The starting design is an antibody Fv, a heavy and a light variable domain, that has no well-defined seat on its target, a DUF2789 domain-containing protein from Moraxella. All structures here are computed, so read every effect on binding as a prediction rather than a measurement.

Target sequence: MLGDVEYTINELFAQLGLDDSDEAIEQFIKTHQLPGDVMLNQADFWNEKQKAFLNEEWRRDAVWSLVIDDLNERLHKEAM

Starting design: VH: QITLKESGPTLVKPTQTLTLTCTVSGFSLTDYMLHWIRQPPGKALEWLGVIRLKDRKSYNAAFMSRLTITKDNSKNQVVLTMNNMDPVDTATYYCARGEPIDPNIIYWGQGTLVTVSS VL: DIQMTQSPSSLSASVGDRVTITCKASQDVTKYVAWYQQKPGKAPKLLIYDASNRFTGVPDRFSGSGYGTDFTFTISSLQPEDIATYFCQQNVNQQLTFGQGTKLEIK

Co-folded model of the target and the binder:
Amino acid sequence: MLGDVEYTINELFAQLGLDDSDEAIEQFIKTHQLPGDVMLNQADFWNEKQKAFLNEEWRRDAVWSLVIDDLNERLHKEAM
Amino acid sequence: QITLKESGPTLVKPTQTLTLTCTVSGFSLTDYMLHWIRQPPGKALEWLGVIRLKDRKSYNAAFMSRLTITKDNSKNQVVLTMNNMDPVDTATYYCARGEPIDPNIIYWGQGTLVTVSS
Amino acid sequence: DIQMTQSPSSLSASVGDRVTITCKASQDVTKYVAWYQQKPGKAPKLLIYDASNRFTGVPDRFSGSGYGTDFTFTISSLQPEDIATYFCQQNVNQQLTFGQGTKLEIK
């Protein structure tokens, strides 16, 4: 049975066990900017479960990879 | 049954643009990532980039200003374009399939040597 | 980006010897390291993936271990057909990087 799951940045934050409100997400992005040589899944601020999820979804190019790409981009640039 | 084959020029002059084509068979390009990897003679493998599912692309930062990867699913082809070739770009160029569930590289093309010299 | 530093760069051993090659990642790659064998004029062949898993059809004399940044590849009893260059490679984020290779020769 196929569910119609919405793959949004809010749902990604929920999957990561984080506050998924728009305000919390914007604050997270502002305060967790990464150096250009550190990819999102290599960041020190993830716990092991969060890192494992990001690693598997991103490296497999799985269904979350588009949203993870967008988050990575926003963590390396000023977010709007 | 699964094959990848690189084709294109074997000799390129400095400053010219290299275009290589990877022709695949035995699988659909809509289901797999395709990498381009090169190996200068006697040296380490260098990853150039990947065309991912839904045509998203990732490039090695050292090459991204002069590198383009495109694909045509109907022709079973992935194309590498690399501008402004230099003698240091002399290498064997491989295309290789990225596995979707366990993204290791199992299937490689035979490689094509591209020499860049005046 | 993530550098993979491989050691030694060349190695000479006798048939039957235990051979060990190491690879160090510049950043945490968890388990996502593969080992390849490459013979002259040929594309690399996958031997080990996810640090310790032998790929299908790979003889059990080949093994790997490690997690995080330090990885080891071992041939338990060297055979004549194992003459090749061996590479480690990380794929934690699809930004692949390879070790410089270890050329293995038989004495």

The prefixes H: and L: mark the binder's heavy and light chains, and unprefixed residues belong to the target. Numbering runs sequentially along each chain. Each round mutates the parent sequence, meaning the best design so far, and is judged against it.

Round 1 combines H:L53I in CDR-H2 with H:D102G in CDR-H3. With the starting placement uncertain, neither original residue has known contacts. Predicted affinity for the target decreases relative to the parent sequence, and both mutations are dropped. One moves a side-chain branch and the other trades a charge for flexibility, but the variant's placement is also uncertain, so contacts cannot explain the decline.

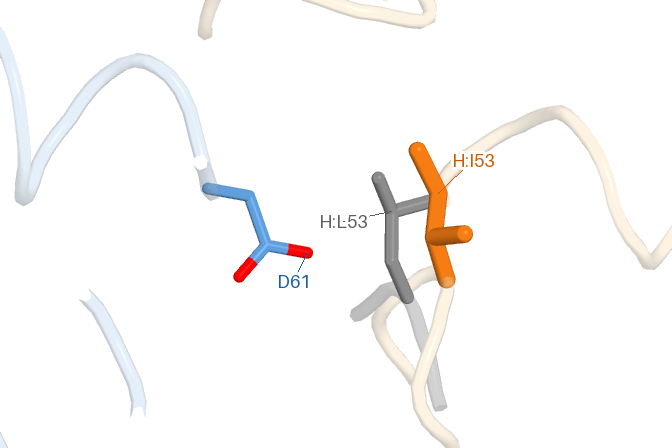
H:L53I is shown near target Asp61, with the old side chain in gray, the new one in orange and the target in blue. Here and below, any dashes link polar atoms that lie close in one sampled model; some don't hold up in repeat predictions, and the text doesn't count them.

Round 2 pairs H:S58Y in CDR-H2 with L:Q95R in CDR-L3, again at positions with no assignable partners. According to the prediction, the pair makes the binder better at holding the target, and this variant becomes the parent sequence.

A defined complex now appears. H:Tyr58 rests against Met39, Trp58 and Asp69 and hydrogen bonds to Asp69, while L:Arg95 bonds to the Gly36 backbone and lies against Met39. Tyrosine plausibly suits this mixed patch because it offers a ring to the nonpolar side chains and a hydroxyl to the acid. This round alone cannot divide the credit between the mutations.

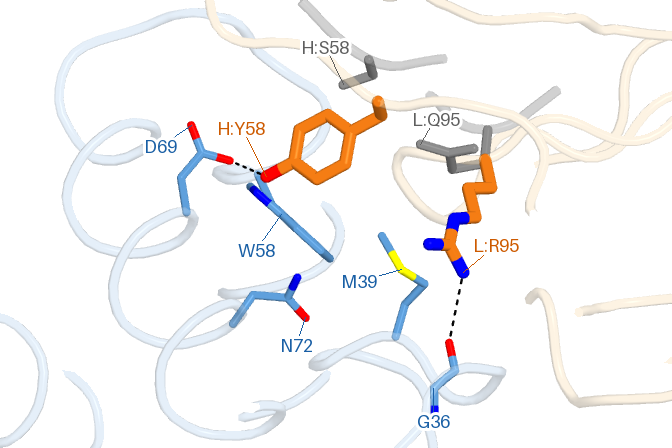
H:S58Y and L:Q95R are shown with target Gly36, Met39, Trp58, Asp69 and Asn72.

Round 3 makes L:D50A in CDR-L2, where the aspartate forms a salt bridge with Arg59. Predicted binding stays about where it was, and the parent sequence is retained. Alanine has no lasting contact with the target, and H:Arg52 also loses its bond to the Trp58 backbone and its packing against Asp61. The salt bridge seems dispensable here, perhaps because pairing charges barely repays the cost of taking them out of water.

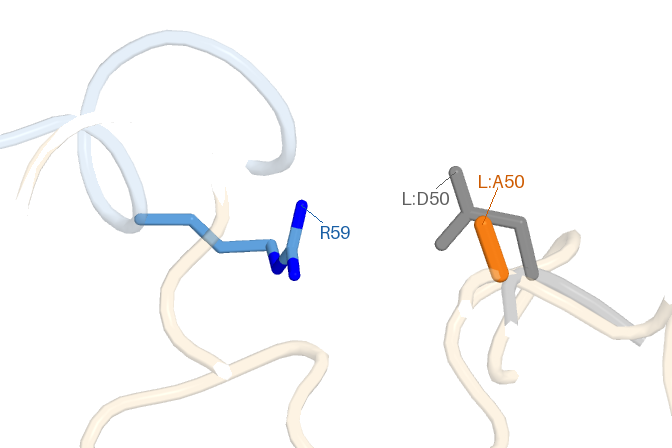
L:D50A is shown beside target Arg59.

Round 4 examines H:R52S with L:N93D. In CDR-H2, H:Arg52 hydrogen bonds to the backbone of Trp58 and Arg60 and sits against Asp61 in a salt bridge. In CDR-L3, L:Asn93 touches Met39. Modelled binding is greatly diminished by the pair, which is discarded.

The variant has no reliable placement. Serine is uncharged and too short to take over the arginine's interactions, a likely source of the loss, although a new acid beside a methionine may also contribute.

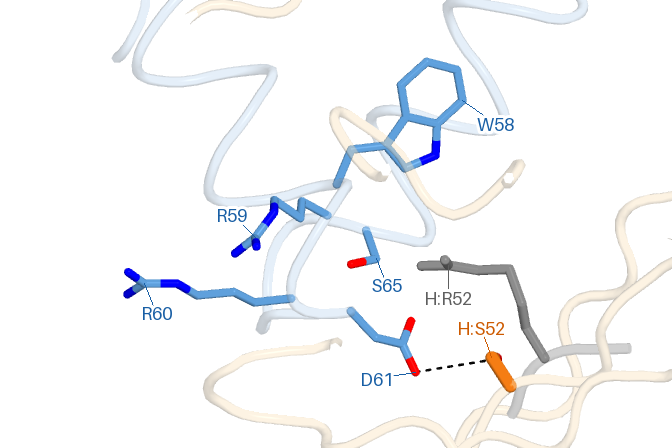
H:R52S is shown with target Trp58, Arg59, Arg60, Asp61 and Ser65.

Round 5 applies H:Y58G to the tyrosine that lies against Met39 and Trp58 and bonds to Asp69. Computed affinity decreases compared with the parent sequence, so the tyrosine stays. With glycine, the complex is no longer well defined. Because this is a lone mutation, it gives direct support for the value of H:Tyr58. Glycine removes both ring and hydroxyl, and may loosen the local backbone too.

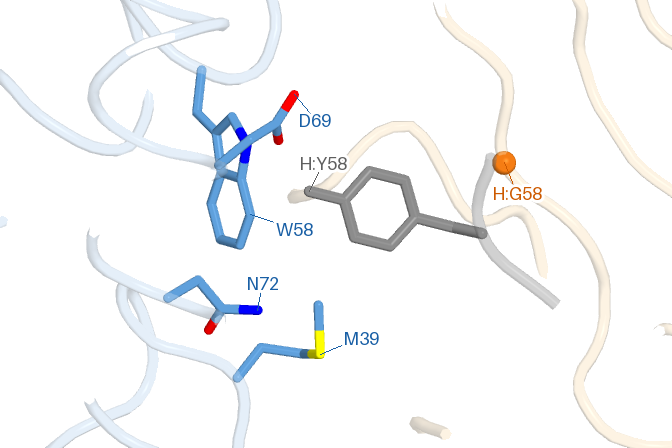
H:Y58G is shown with target Met39, Trp58, Asp69 and Asn72.

Round 6 joins H:P103L in CDR-H3 to L:Y32F in CDR-L1. H:Pro103 leans on Arg59 and bonds to it through the binder's backbone, while L:Tyr32 contacts Asn55 and Arg59 and hydrogen bonds to Glu56. The prediction is that these mutations leave the binder worse at holding the target, and neither is kept.

No dependable arrangement emerges. Phenylalanine preserves the ring but lacks the hydroxyl that can bond to Glu56, and leucine frees a backbone that proline had restrained. Either change could be responsible.

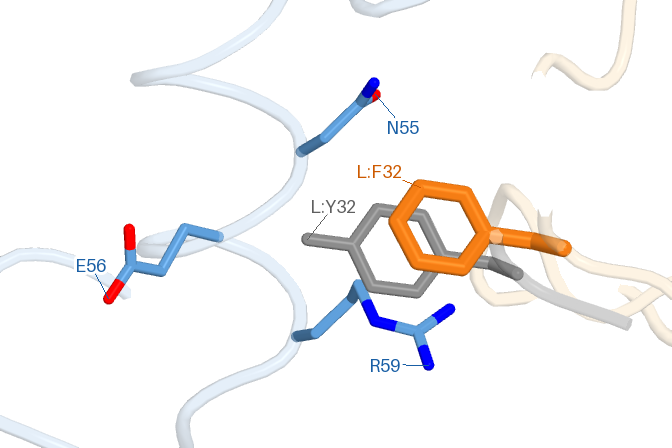
L:Y32F is shown with target Asn55, Glu56 and Arg59.

Round 7 places H:L53H and H:R56K in CDR-H2. H:Leu53 touches Asp61 and bonds to it through its own backbone, and H:Arg56 lies against Asp69 in a salt bridge. Expected binding stays roughly level, and the parent sequence stands.

H:His53 keeps the leucine's contacts and adds a side-chain hydrogen bond to Asp61. H:Lys56 still touches Asp69 but pairs its charge with Glu73. This acidic surface appears to offer alternative partners to a positive side chain, and an added hydrogen bond need not bring a net gain.

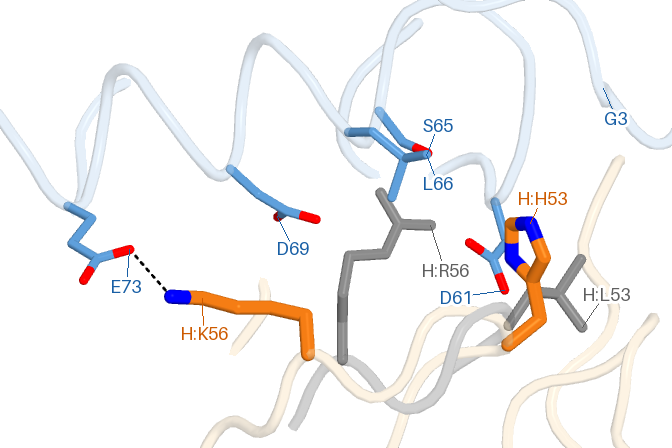
H:R56K and H:L53H are shown with target residues including Asp61, Asp69 and Glu73.

Round 8 tests H:P103D together with L:V92Y in CDR-L3. The proline contacts Arg59, and the backbone of L:Val92 hydrogen bonds to Asn41. Predicted binding is sharply diminished, and the pair is set aside.

The variant cannot be placed with confidence. An aspartate near Arg59 might look attractive, but opposite charges help only when the geometry lets them meet. The loop may change shape, or tyrosine may be too bulky for the valine's space, and the round cannot separate these possibilities.

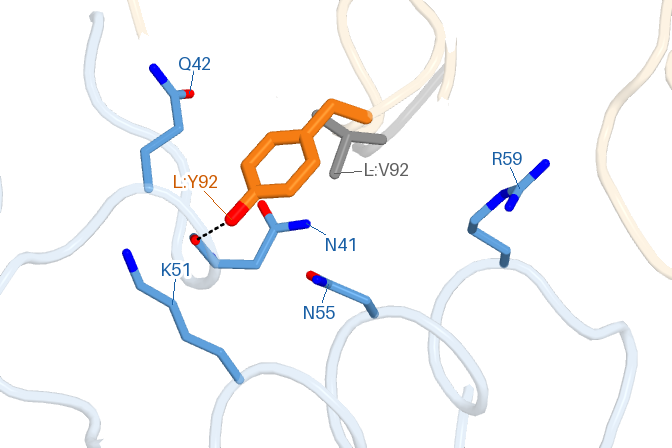
L:V92Y is shown with target Asn41, Gln42, Lys51, Asn55 and Arg59.

Round 9 introduces H:I101W in CDR-H3 and L:Y32D. The backbone of H:Ile101 bonds to Arg60, and L:Tyr32 sits among Asn55, Glu56 and Arg59. With the parent sequence as reference, modelled affinity decreases, so neither mutation carries forward. The binder again lacks a clear position. Aspartate removes an aromatic surface and could repel Glu56, while the large tryptophan may crowd the loop around Arg60.

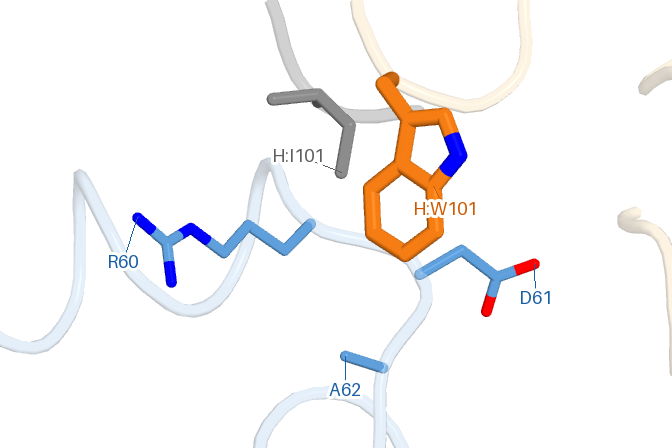
H:I101W is shown with target Arg60, Asp61 and Ala62.

Round 10 combines H:R52S with H:R56T. H:Arg52 engages Asp61 and the nearby target backbone, and H:Arg56 pairs with Asp69. According to the prediction, the binder becomes far worse at holding the target, and both arginines are retained.

No settled complex results, probably because small neutral side chains leave CDR-H2 without enough reach or charge for these aspartates. Both variants containing H:R52S fare very poorly, which points toward H:Arg52, although neither changes it alone.

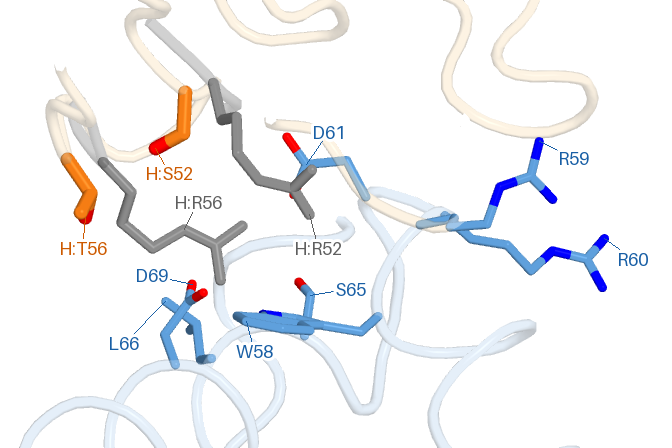
H:R56T and H:R52S are overlaid on the parent sequence's pose, near target residues including Trp58, Arg60, Asp61 and Asp69.

Round 11 makes L:R95K, changing the arginine that bonds to the Gly36 backbone and rests on Met39. Computed binding essentially stays put, and the parent sequence is unchanged.

Lysine keeps the Met39 contact but not the Gly36 bond. Elsewhere, H:Arg56 gains a bond to the Asp69 backbone, H:Arg52 loses its Trp58 bond and Asp61 packing, and H:Leu53 loses its backbone bond to Asp61. The Gly36 bond thus seems optional, and a long side chain lying along Met39 may be enough.

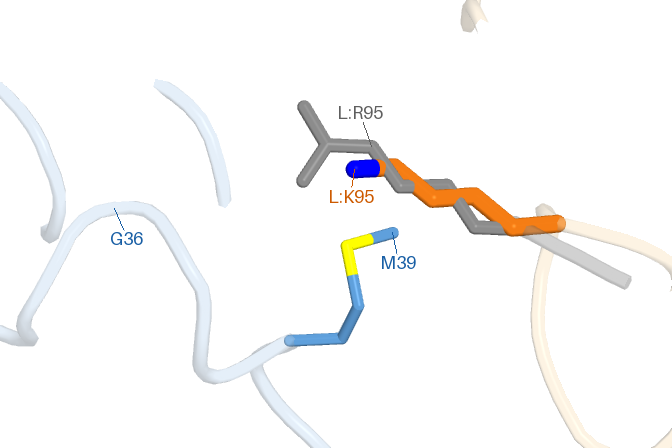
L:R95K is shown with target Gly36 and Met39.

Round 12 examines H:M33R in CDR-H1, where methionine only grazes Arg59 and Asp61. Predicted binding is greatly enhanced by it, and the variant becomes the parent sequence.

H:Arg33 hydrogen bonds to the Arg59 backbone and forms a salt bridge with Asp61. The gain comes even though H:Arg52 loses its packing against Asp61 and H:Leu53 its backbone bond to that residue. Here the credit belongs to one mutation. The likely reason is that this target loop presents a carboxylate near backbone oxygens, which methionine can hardly use and arginine's charged, hydrogen-donating tip can engage together.

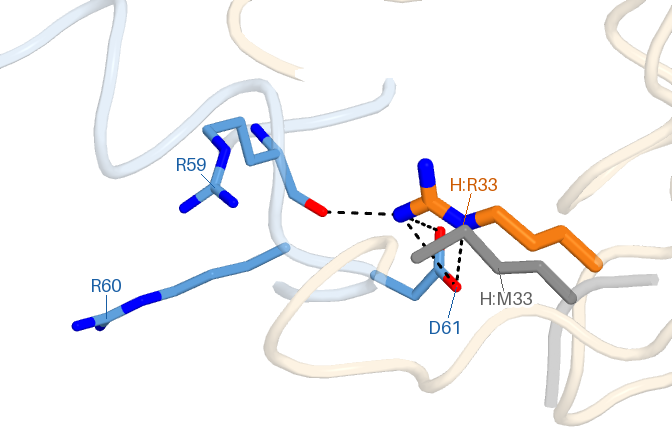
H:M33R is shown with target Arg59, Arg60 and Asp61.

Round 13 pairs H:R52P with L:Y32E. In the current parent sequence, H:Arg52 forms salt bridges with Asp61 and Asp69, and L:Tyr32 bonds to Glu56 and lies against Arg59. Expected affinity decreases steeply, and the mutations are discarded.

The model no longer finds a trustworthy placement. Proline cannot form the salt bridges and may distort CDR-H2, while glutamate would bring a like charge toward Glu56. Both are plausible causes.

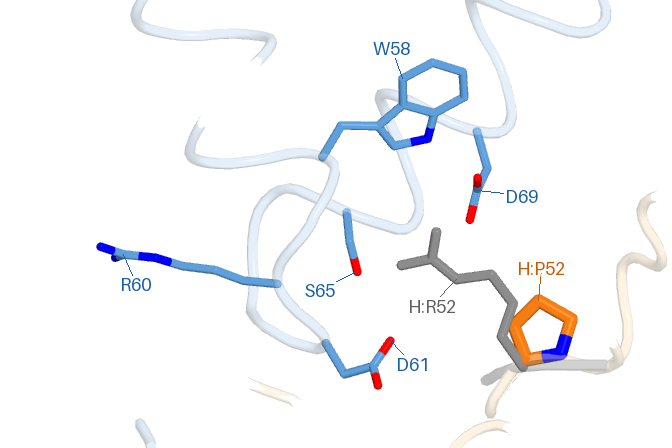
H:R52P is overlaid on the parent sequence's pose, with target Trp58, Arg60, Asp61, Ser65 and Asp69.

Round 14 brings together H:P103G and L:V92I. The proline rests against Arg59, and the valine's backbone bonds to Asn41. The prediction has the binder holding the target better, and both mutations enter the parent sequence.

L:Ile92 keeps the Asn41 bond and now reaches Asn55. H:Gly103 only brushes Arg59, but the backbone of neighboring H:Asp102 gains a hydrogen bond to it. Isoleucine may fill a small gap, and glycine may permit a loop shape that leucine and aspartate do not. Their separate effects are unknown, but these same positions were mutated in round 8, so one poor result does not exhaust a site.

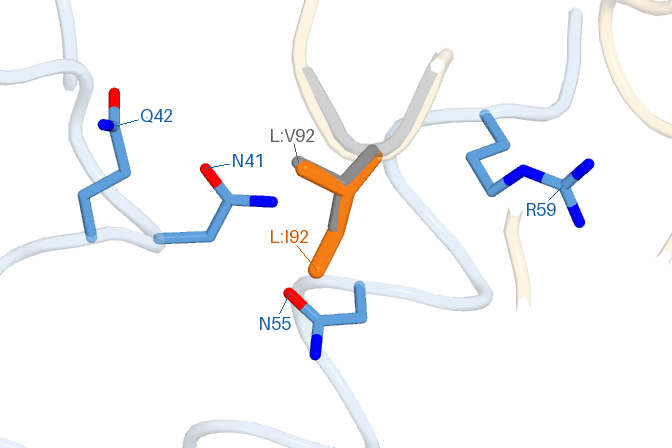
L:V92I is shown with target Asn41, Gln42, Asn55 and Arg59.

Round 15 combines H:L34V in CDR-H1, L:T30V in CDR-L1 and L:L96Y in CDR-L3. Neither leucine is in sustained contact with the target, and the threonine just skims Asn55. Modelled binding goes up, and all three are carried forward.

The new side chains touch the target no more than the old ones did. Nearby, L:Lys31 gains a salt bridge with Glu56 while approaching the like-charged Arg59, L:Tyr32 settles against Glu56, and L:Asn91 loses a hydrogen bond to Arg59. An indirect adjustment of the loops is plausible, but the contacts do not identify the cause.

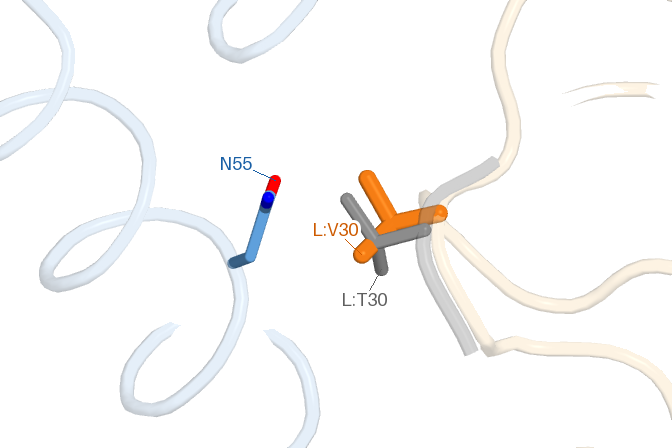
L:T30V is shown beside target Asn55.

Round 16 looks at H:R33K with H:P100I. H:Arg33 engages the Arg59 backbone and the charge of Asp61, while H:Pro100 in CDR-H3 shares a backbone-to-backbone hydrogen bond with Asp61. Computed binding is diminished by the pair, and the parent sequence is kept.

Both replacements preserve those interactions and add packing against Asp61. However, H:Arg52 gives up its bonds to the Trp58 and Arg60 backbone and bonds to Ser65 instead. That shift may account for the decline, a reminder to inspect a mutation's neighbors as well as the mutated residue.

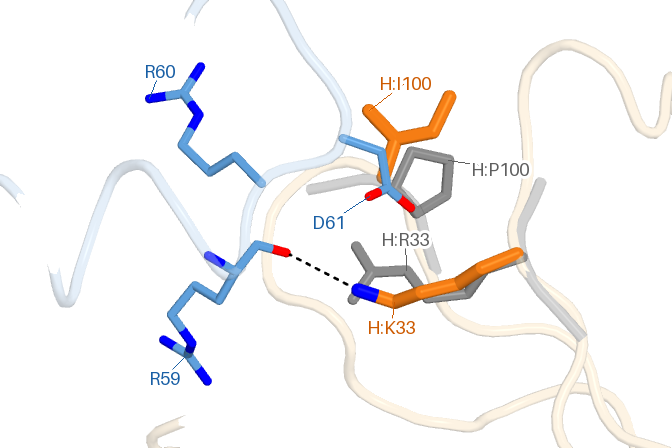
H:R33K and H:P100I are shown with target Arg59, Arg60 and Asp61.

The best design overall is the one from round 15, carrying H:M33R, H:L34V, H:S58Y, H:P103G, L:T30V, L:V92I, L:Q95R and L:L96Y. It is predicted to bind far better than the starting design, with a confidently modelled interface.

Final design: VH: QITLKESGPTLVKPTQTLTLTCTVSGFSLTDYRVHWIRQPPGKALEWLGVIRLKDRKYYNAAFMSRLTITKDNSKNQVVLTMNNMDPVDTATYYCARGEPIDGNIIYWGQGTLVTVSS VL: DIQMTQSPSSLSASVGDRVTITCKASQDVVKYVAWYQQKPGKAPKLLIYDASNRFTGVPDRFSGSGYGTDFTFTISSLQPEDIATYFCQQNINQRYTFGQGTKLEIK

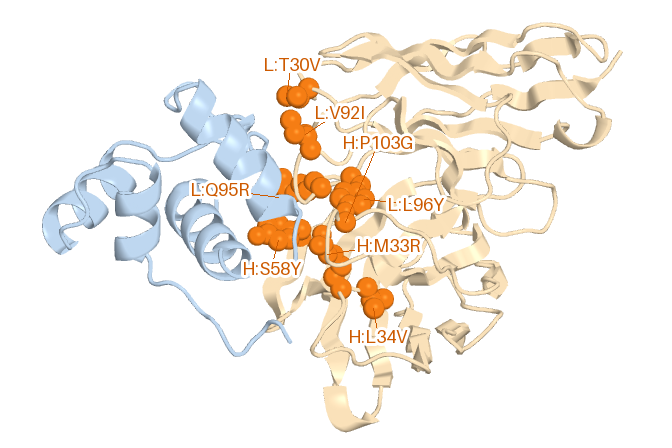
The whole final complex is shown with the target in pale blue, the binder in pale orange and the side chains that differ from the start as orange spheres.

Against this target, the predictions favor long, positively charged hydrogen-bond donors around the stretch from Trp58 to Asp61. H:Arg33 and H:Arg52 both pair with Asp61 while gripping the adjacent backbone, and CDR-H3 adds backbone bonds from H:Pro100 and H:Asp102. They also favor an aromatic ring with a hydroxyl at H:Tyr58, against Met39, Trp58 and Asp69. The evidence is cleanest for H:Arg33 and H:Tyr58, each tested by a lone mutation.

On the light chain, the favored design keeps L:Tyr32 against Asn55, Glu56 and Arg59, a moderately sized nonpolar side chain at L:Ile92, and a long one at L:Arg95 beside Met39, where lysine does about as well. The predictions argue against stripping H:Tyr58 of its side chain. With the caution owed to paired mutations, they also disfavor shortening H:Arg52, replacing L:Tyr32 with phenylalanine or an acid, and putting a bulky aromatic in place of L:Ile92 or H:Ile101.